# Shaping a Minibinder Against a Histidine Kinase

Our target was a histidine kinase from Mucilaginibacter, or possibly one domain of it. The site was a largely hydrophobic surface formed by several helices and a glycine-rich loop.

The target sequence: MQKGALQIKRMTNMINGFLNISRLESGKIHIDKQEFDLCELILEAIEETQLIFGSHEIHFDGCPLIRLNADRDKIESVISNFISNAIKYSPKAKDVYVMCKTEDQKVVVSVKDEGMGIEPGDLERIFDRYYRVESNHTRHISGFGIGLYLSSEIIERHGGKVWAESQSGIGSVFHFSLPLDTGDA

We began with a three-helix minibinder of 63 residues: SPMAEYLRRKLREVEAAKDDPLALFRADQLLEYVEFNAGRAMSREEAEEIAREVRDYVRRRFQ

Here is the predicted structure of the unmutated complex.
Amino acid sequence: MQKGALQIKRMTNMINGFLNISRLESGKIHIDKQEFDLCELILEAIEETQLIFGSHEIHFDGCPLIRLNADRDKIESVISNFISNAIKYSPKAKDVYVMCKTEDQKVVVSVKDEGMGIEPGDLERIFDRYYRVESNHTRHISGFGIGLYLSSEIIERHGGKVWAESQSGIGSVFHFSLPLDTGDA
Amino acid sequence: SPMAEYLRRKLREVEAAKDDPLALFRADQLLEYVEFNAGRAMSREEAEEIAREVRDYVRRRFQ
């Protein structure tokens, strides 16, 4: 008997329902900005995710002093989500790289993996609400699969952008940017 | 196991933050952490129990 197939169907139905609920809740996301050291936040996110994902090594060479005016807890959640996605798609390659730089009055944070990569058709849609990558490889990965969508909502509400670069068989880089010179709220 | 205790504590923190607009995001992260550690830092039985606890929370919160 296929109890596992029934569980997957029930989980898929829950995910669809949660994506609808998440869309409604994302319209209510309040951004509570405060000034903080971005490098310190990145190190905190790495420390926690390194504890969770002991099979991987998360590398960060630091960054210039960057005082960010943003919602610290929500930005931490985005960083953690990018790290966990890098690990999820890199089961054999065990190194993940976090990078941070400034350019043109914004900061860009990047998370690189050397994993399986993302097919071009999926790459354009991984931040869309309601988008789920379904394949035999990912069918047994649990969770609701809403992290990238909600991460993009958080970043966009800060006036930033999310994007990714990937090559199948080589790896992926996930990026977000935030303005350093915030307008009046 | 220590990982199981840690993840249950994180779930209690999520439950305690009653008006957190990221509650679904955090529950989703917990399920990914549980699945990653099933058969590694905790038994598969522990992972199944915690995953059930997270899903039950989501049903109560968003029902």

Its second helix lay across the site, reaching the target's Phe53, Leu150 and the loop around Phe144. Each variant was built on the best design so far, which we will call the template. All structures and outcomes here were computed, and none has been tested experimentally.

## 1. Positions 7, 22, 28 and 32

The first variant changed leucine 7 to isoleucine, leucine 22 to phenylalanine, aspartate 28 to arginine and glutamate 32 to leucine. It ranked far worse, with no reliable placement on the target.

In the template, binder Asp28 had hydrogen-bonded to the target backbone from Phe144 to Ile146, and Leu22 had rested against target Lys74 and Ile154. Arginine is poorly suited to replacing a short hydrogen-bond acceptor, although any of the mutations could have contributed.

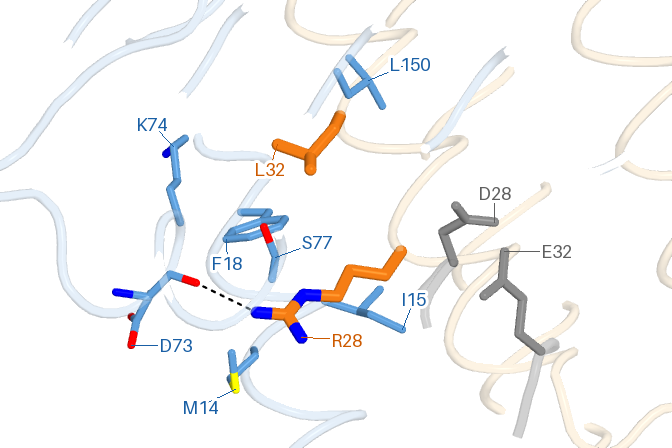
Aspartate 28 to arginine and glutamate 32 to leucine, with old side chains gray, new ones orange, and target residues including Phe18 and Lys74 blue. Dashes in these pictures mark polar contacts in a single prediction; some don't hold up in repeat predictions, and the text doesn't count them.

## 2. Positions 24, 32, 37 and 58

Next came leucine 24 to isoleucine, glutamate 32 to tyrosine, asparagine 37 to serine and valine 58 to isoleucine. This combination came out behind in the prediction.

Binder Leu24 had touched target Phe18, Ser22, Phe144 and Ile146, whereas isoleucine kept only Ile146. The shorter Ser37 lost asparagine's hydrogen bond to the backbone of target Ile52, and Ile58 lost target Phe18. Tyr32 found new packing on target Phe53, Ser84 and Lys88, apparently too little to compensate.

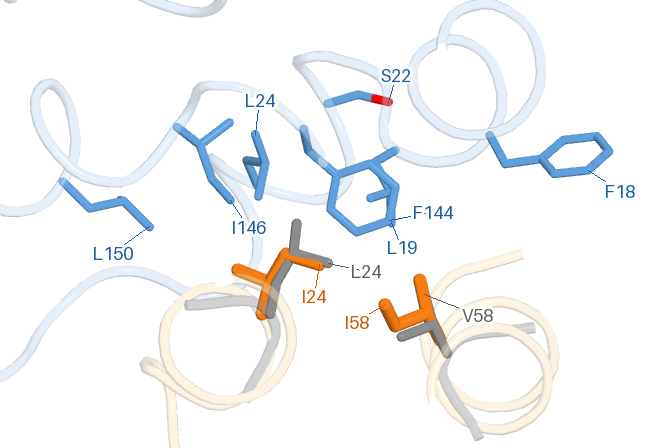
Leucine 24 to isoleucine and valine 58 to isoleucine, near target Phe18, Phe144 and Ile146.

## 3. Positions 58 and 62

With valine 58 to isoleucine and phenylalanine 62 to threonine, the design ranked about the same, so the template stayed.

Binder Ile58 kept target Phe18 but let go of Phe144. Thr62 still touched target Ile21, exchanging Glu25 for Gly17. This end of the third helix seemed to tolerate some variation.

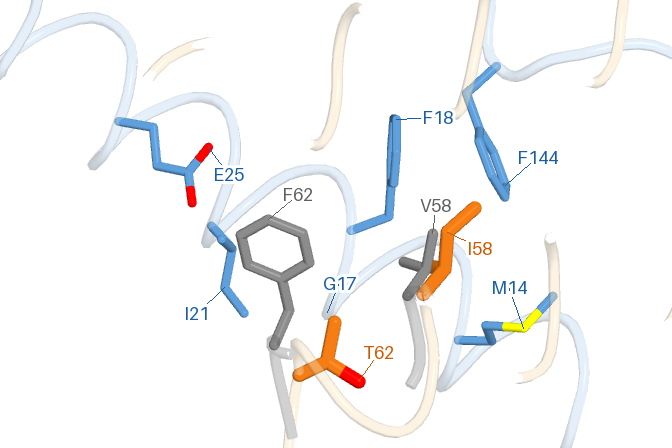
Phenylalanine 62 to threonine and valine 58 to isoleucine, beside target Phe18, Ile21 and Phe144.

## 4. Positions 6, 25, 27 and 36

Here we had tyrosine 6 to glutamine, phenylalanine 25 to tyrosine, alanine 27 to leucine and phenylalanine 36 to leucine. The variant was predicted to bind much more weakly.

Binder Gln6 gave up tyrosine's hydrogen bond to target Glu48 and most of its packing. Tyr25 stayed against target Leu150 and added hydrogen bonds to Ser77 and Ser151. Leu36 held target Phe53 but traded Ile87 for Lys88, while Leu27 found no lasting partner. Extra hydrogen bonds did not guarantee progress, perhaps because burying polar groups also costs them their water.

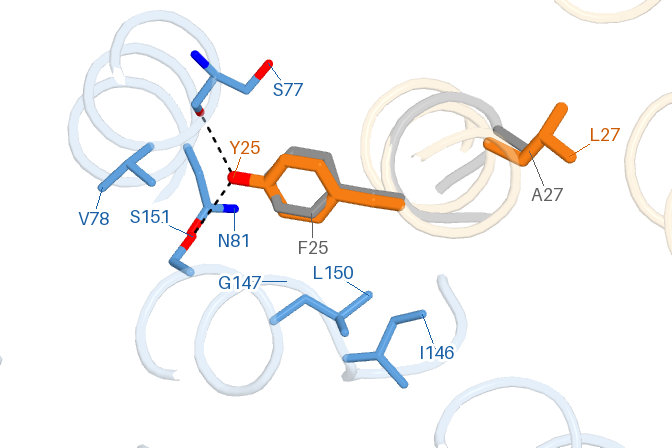
Phenylalanine 25 to tyrosine and alanine 27 to leucine, with target Ser77, Leu150 and Ser151.

## 5. Positions 27 and 55

Alanine 27 to serine, together with arginine 55 to leucine, gave a far poorer predicted binder whose position on the target was uncertain.

Binder Ala27 had only grazed target Phe144, and Arg55 had lain against target Met14. Such modest contacts did not explain so large a drop.

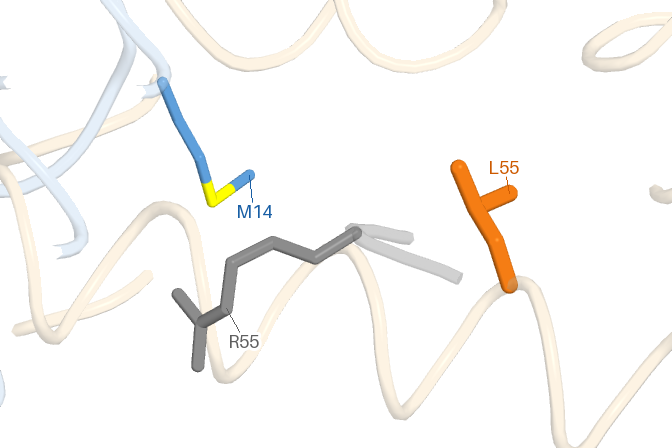
Arginine 55 to leucine, laid onto the earlier design's pose beside target Met14.

## 6. Position 6

A single mutation, tyrosine 6 to leucine, ranked better and became the template.

On the first helix, Leu6 kept its hydrophobic contact with target Ile52 but lost Leu51 and the hydrogen bond to Glu48. Elsewhere, binder Phe36 picked up target His56. The contacts offered no clear reason for the gain, but that hydrogen bond was evidently dispensable here.

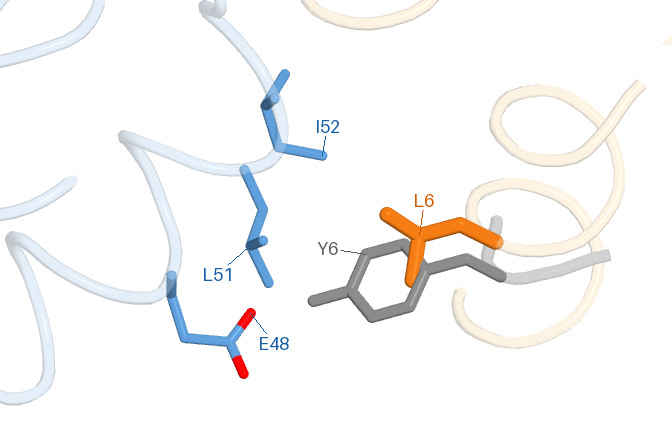
Tyrosine 6 to leucine, next to target Glu48, Leu51 and Ile52.

## 7. Positions 24 and 32

This variant carried leucine 24 to arginine and glutamate 32 to isoleucine, and it came out far behind in the prediction.

Binder Arg24 still touched target Phe144 and Ile146, but brought a charge to those nonpolar side chains. Ile32 could only lean on target Lys88, where glutamate had formed a salt bridge in this template. Either mismatch might have been costly.

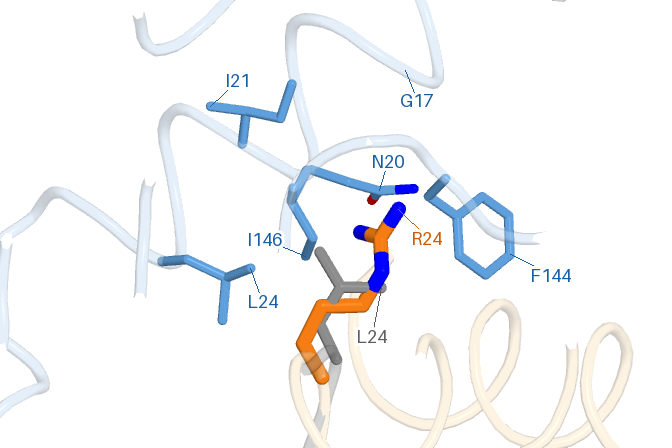
Leucine 24 to arginine, with target Ile21, Phe144 and Ile146.

## 8. Position 28

Changing only aspartate 28 to threonine gave a poorer predicted binder.

The aspartate had hydrogen-bonded along the target backbone from Phe144 to Gly147, where the loop entered a helix. Threonine lost those bonds and touched target Ile15 as the binder shifted. The start of a helix exposes backbone NH groups, which probably suited a carboxylate much better than a neutral hydroxyl.

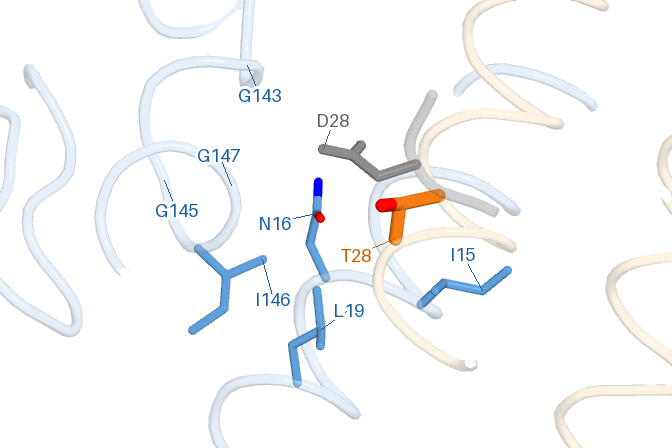
Aspartate 28 to threonine, near target Ile15, Gly145, Ile146 and Gly147.

## 9. Positions 7 and 28

Leucine 7 to alanine and aspartate 28 to lysine ranked far worse, leaving no dependable binding pose.

Binder Leu7 had merely brushed target Ile52, so suspicion fell on Lys28, whose positive amine cannot accept hydrogen bonds from backbone NH groups. Shrinking Leu7 could also have loosened the binder's own fold.

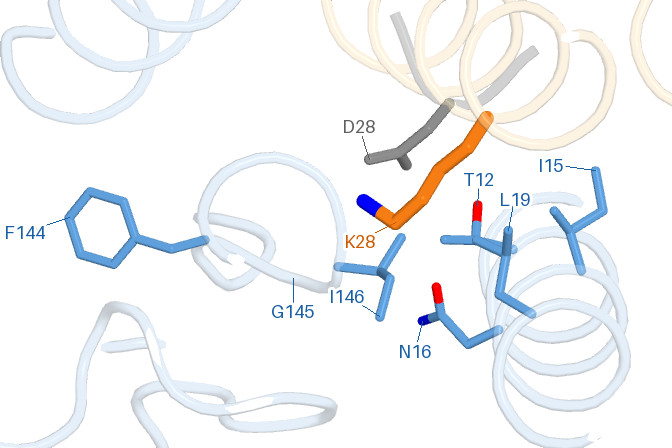
Leucine-independent view of aspartate 28 to lysine, with target Ile15, Phe144, Gly145 and Ile146.

## 10. Position 55

Arginine 55 to lysine left the predicted binding essentially unchanged, and the template was kept.

In this template, the arginine had hydrogen-bonded to the backbone of target Ser142. Lysine reached the backbone of target His140 instead and lay against Met14. Either long, positive side chain seemed able to serve.

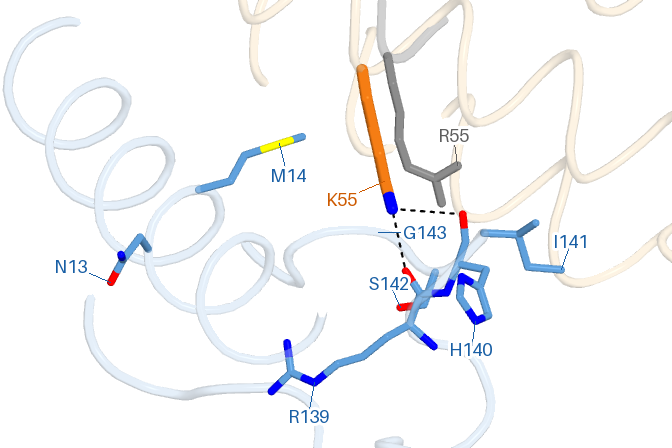
Arginine 55 to lysine, beside target Met14, His140 and Ser142.

## 11. Positions 10, 25, 36 and 55

The next mutations were lysine 10 to arginine, phenylalanine 25 to alanine, phenylalanine 36 to serine and arginine 55 to glutamine. Predicted binding was much weaker, and no convincing complex emerged.

Binder Phe25 had nestled among target Ser77, Asn81, Gly147 and Leu150, while Phe36 had covered Phe53, His56 and Ile87. Removing both rings plausibly cost a great deal of packing. Binder Lys10's salt bridge to target Glu48 and Arg55's loop contact were also at stake, so the cause remained unresolved.

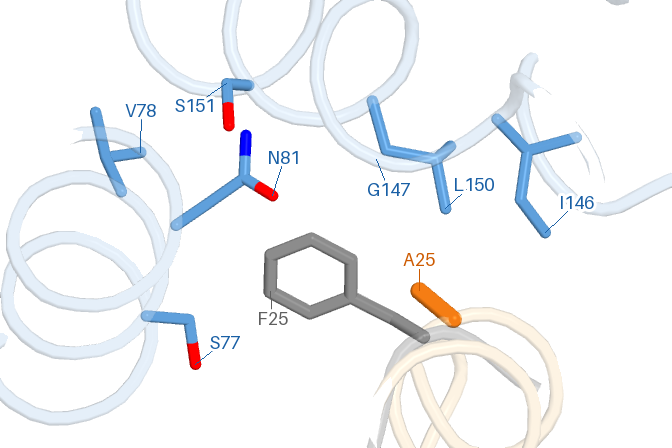
Phenylalanine 25 to alanine, among target Ser77, Asn81, Gly147 and Leu150.

## 12. Positions 31, 36, 58 and 62

Leucine 31 to histidine, phenylalanine 36 to isoleucine, valine 58 to proline and phenylalanine 62 to leucine together ranked worse.

Binder Leu31 and Val58 had both pressed on target Phe144, and neither replacement held a steady contact. Ile36 retained only target Phe53, and Leu62 skimmed target Arg23. The binder moved and formed new salt bridges, but these apparently could not replace the lost packing. Proline may also have strained the third helix.

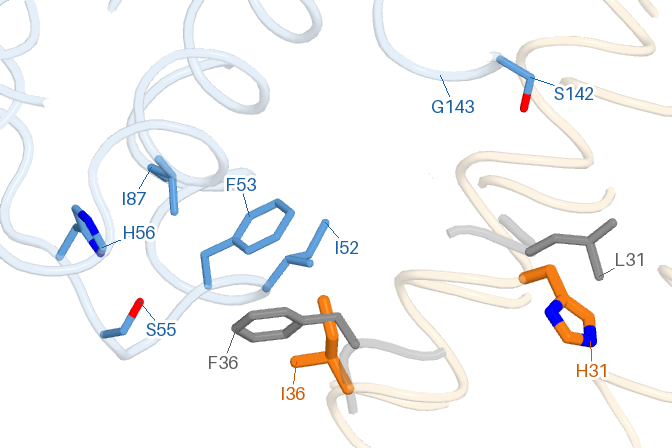
Phenylalanine 36 to isoleucine and leucine 31 to histidine, with target Phe53, Ile87 and Gly143.

## 13. Position 28

On its own, aspartate 28 to glycine was predicted to bind more weakly.

Without a side chain, the position lost its hold on the target loop. The pose shifted, and binder Leu24 left target Phe144 and Ile146. Glycine is unfavorable in helices, but the similar result with threonine pointed to the missing carboxylate.

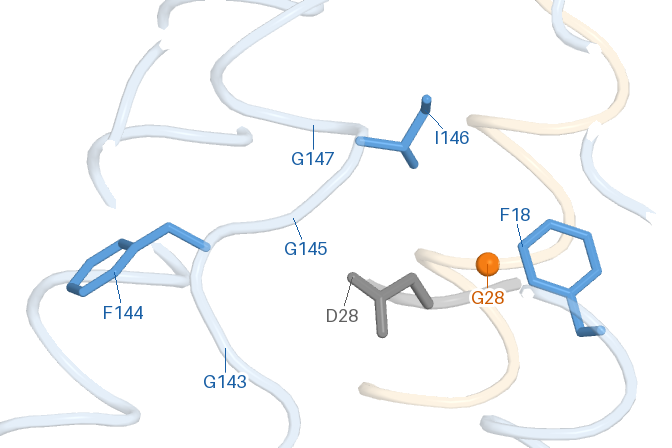
Aspartate 28 to glycine, facing the target stretch from Gly143 to Gly147.

## 14. Positions 36 and 58

Phenylalanine 36 to tyrosine with valine 58 to phenylalanine came out ahead in the prediction, and both passed into the template.

Binder Tyr36 kept a ring on target Phe53, leaving His56 and Ile87 but adding a hydrogen bond to Ser55. Phe58 left target Phe144 and just reached Met14. As the pose adjusted, binder Asp19 formed a salt bridge with target Lys74. The tyrosine looked the likelier source of the gain, though it was not tested alone.

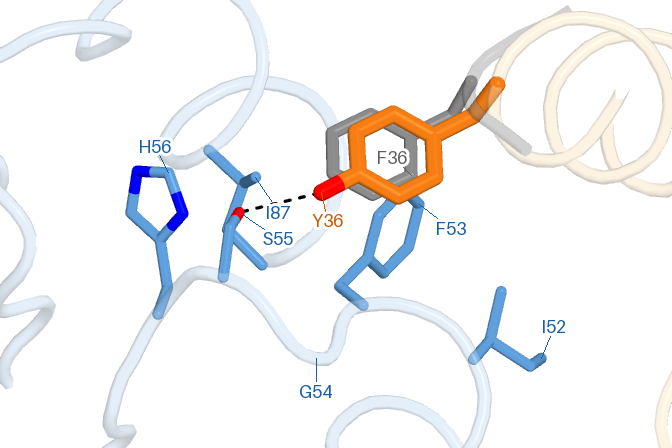
Phenylalanine 36 to tyrosine, near target Phe53, Ser55, His56 and Ile87.

## 15. Positions 13 and 36

Pairing glutamate 13 to tyrosine with tyrosine 36 to leucine produced a much poorer predicted binder.

Binder Glu13 had sat near the like-charged target Glu48. Tyrosine removed that pairing but made no lasting contact. Leu36 still touched target Phe53 but lost the bond to Ser55, and the binder shifted. This was consistent with a preference for an aromatic residue at 36, without isolating it.

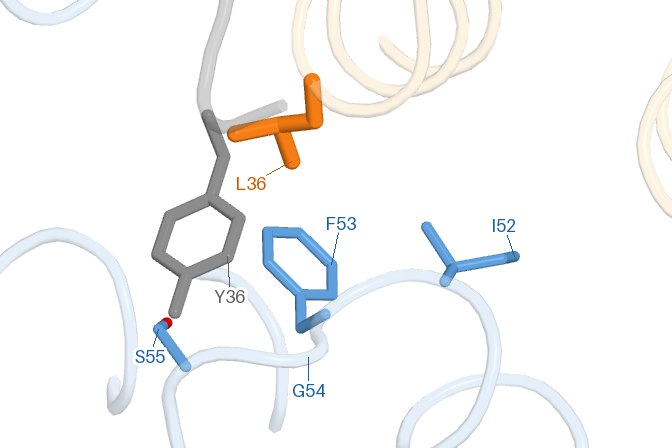
Tyrosine 36 to leucine, beside target Phe53 and Ser55.

## 16. Position 32

The conservative mutation glutamate 32 to aspartate ranked worse.

Binder Asp32 preserved the salt bridge to target Lys88 but lost its contact with Gly143. The pose moved, and binder Asp19 lost its bridge to target Lys74. Charge alone was insufficient, so glutamate's longer reach or greater helix preference may have mattered.

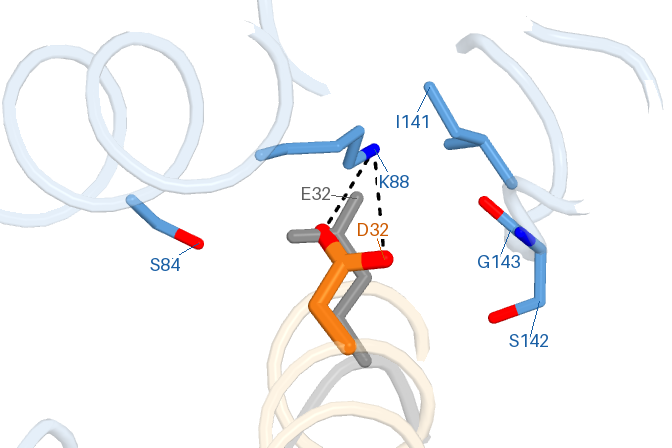
Glutamate 32 to aspartate, with target Lys88, Ser142 and Gly143.

## 17. Positions 6, 21, 34 and 58

This variant combined leucine 6 to tyrosine, proline 21 to valine, valine 34 to alanine and phenylalanine 58 to valine. It was predicted to bind more tightly and became the template.

Binder Val21 kept proline's contact with target Ile29 and traded target Leu24 for Phe18 and Lys74. Tyr6 regained its hydrogen bond to target Glu48 and its packing on Leu51 and Ile52, while Val58 settled against target Ile15 and Phe144. Position 34 had no steady target contact before or after. Broader hydrophobic packing may have helped, but no single mutation could be credited.

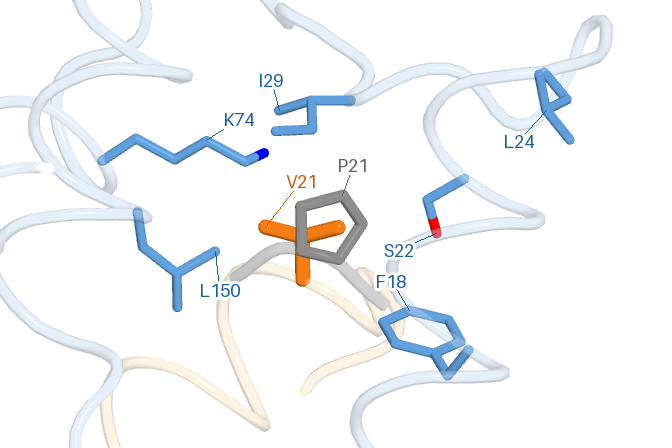
Proline 21 to valine, among target Phe18, Leu24, Ile29 and Lys74.

## What the target asked of a binder

That last variant was the best overall, ranking far better than the start, with a confidently predicted interface. With positions 6 and 58 restored, its net mutations were proline 21 to valine, valine 34 to alanine and phenylalanine 36 to tyrosine.

Its sequence: SPMAEYLRRKLREVEAAKDDVLALFRADQLLEYAEYNAGRAMSREEAEEIAREVRDYVRRRFQ

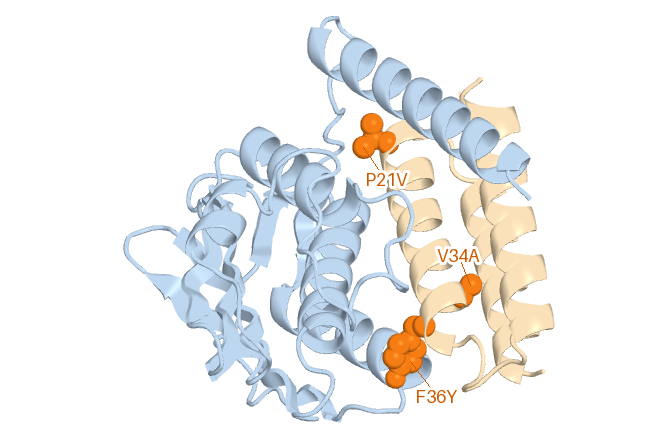
The final complex, with the target pale blue, the binder pale orange and side chains that differ from the start as orange spheres.

The predictions favored an interface carried by the binder's second helix. The clearest preference was for Asp28, accepting hydrogen bonds from the target backbone around Phe144 to Gly147. Glutamate was also preferred over aspartate at binder position 32, although its partners varied, ending as target Ile141 and Ser142.

On less direct evidence, the predictions favored nonpolar side chains around that anchor: binder Val21 and Leu24 near target Phe18, Phe25 against Leu150 and Ile154, and Leu31 and Val58 on Phe144. At binder position 36, they leaned toward tyrosine, with its ring on target Phe53 and its hydroxyl available to Ser55. The edges allowed more freedom, with tyrosine or leucine at binder position 6 depending on context, and arginine or lysine at 55.

The predictions argued most directly against removing the carboxylate at 28 or shortening Glu32. Variants that put a positive charge at 24 or 28, or stripped the ring from 25 or 36, also fell behind, though always alongside other mutations.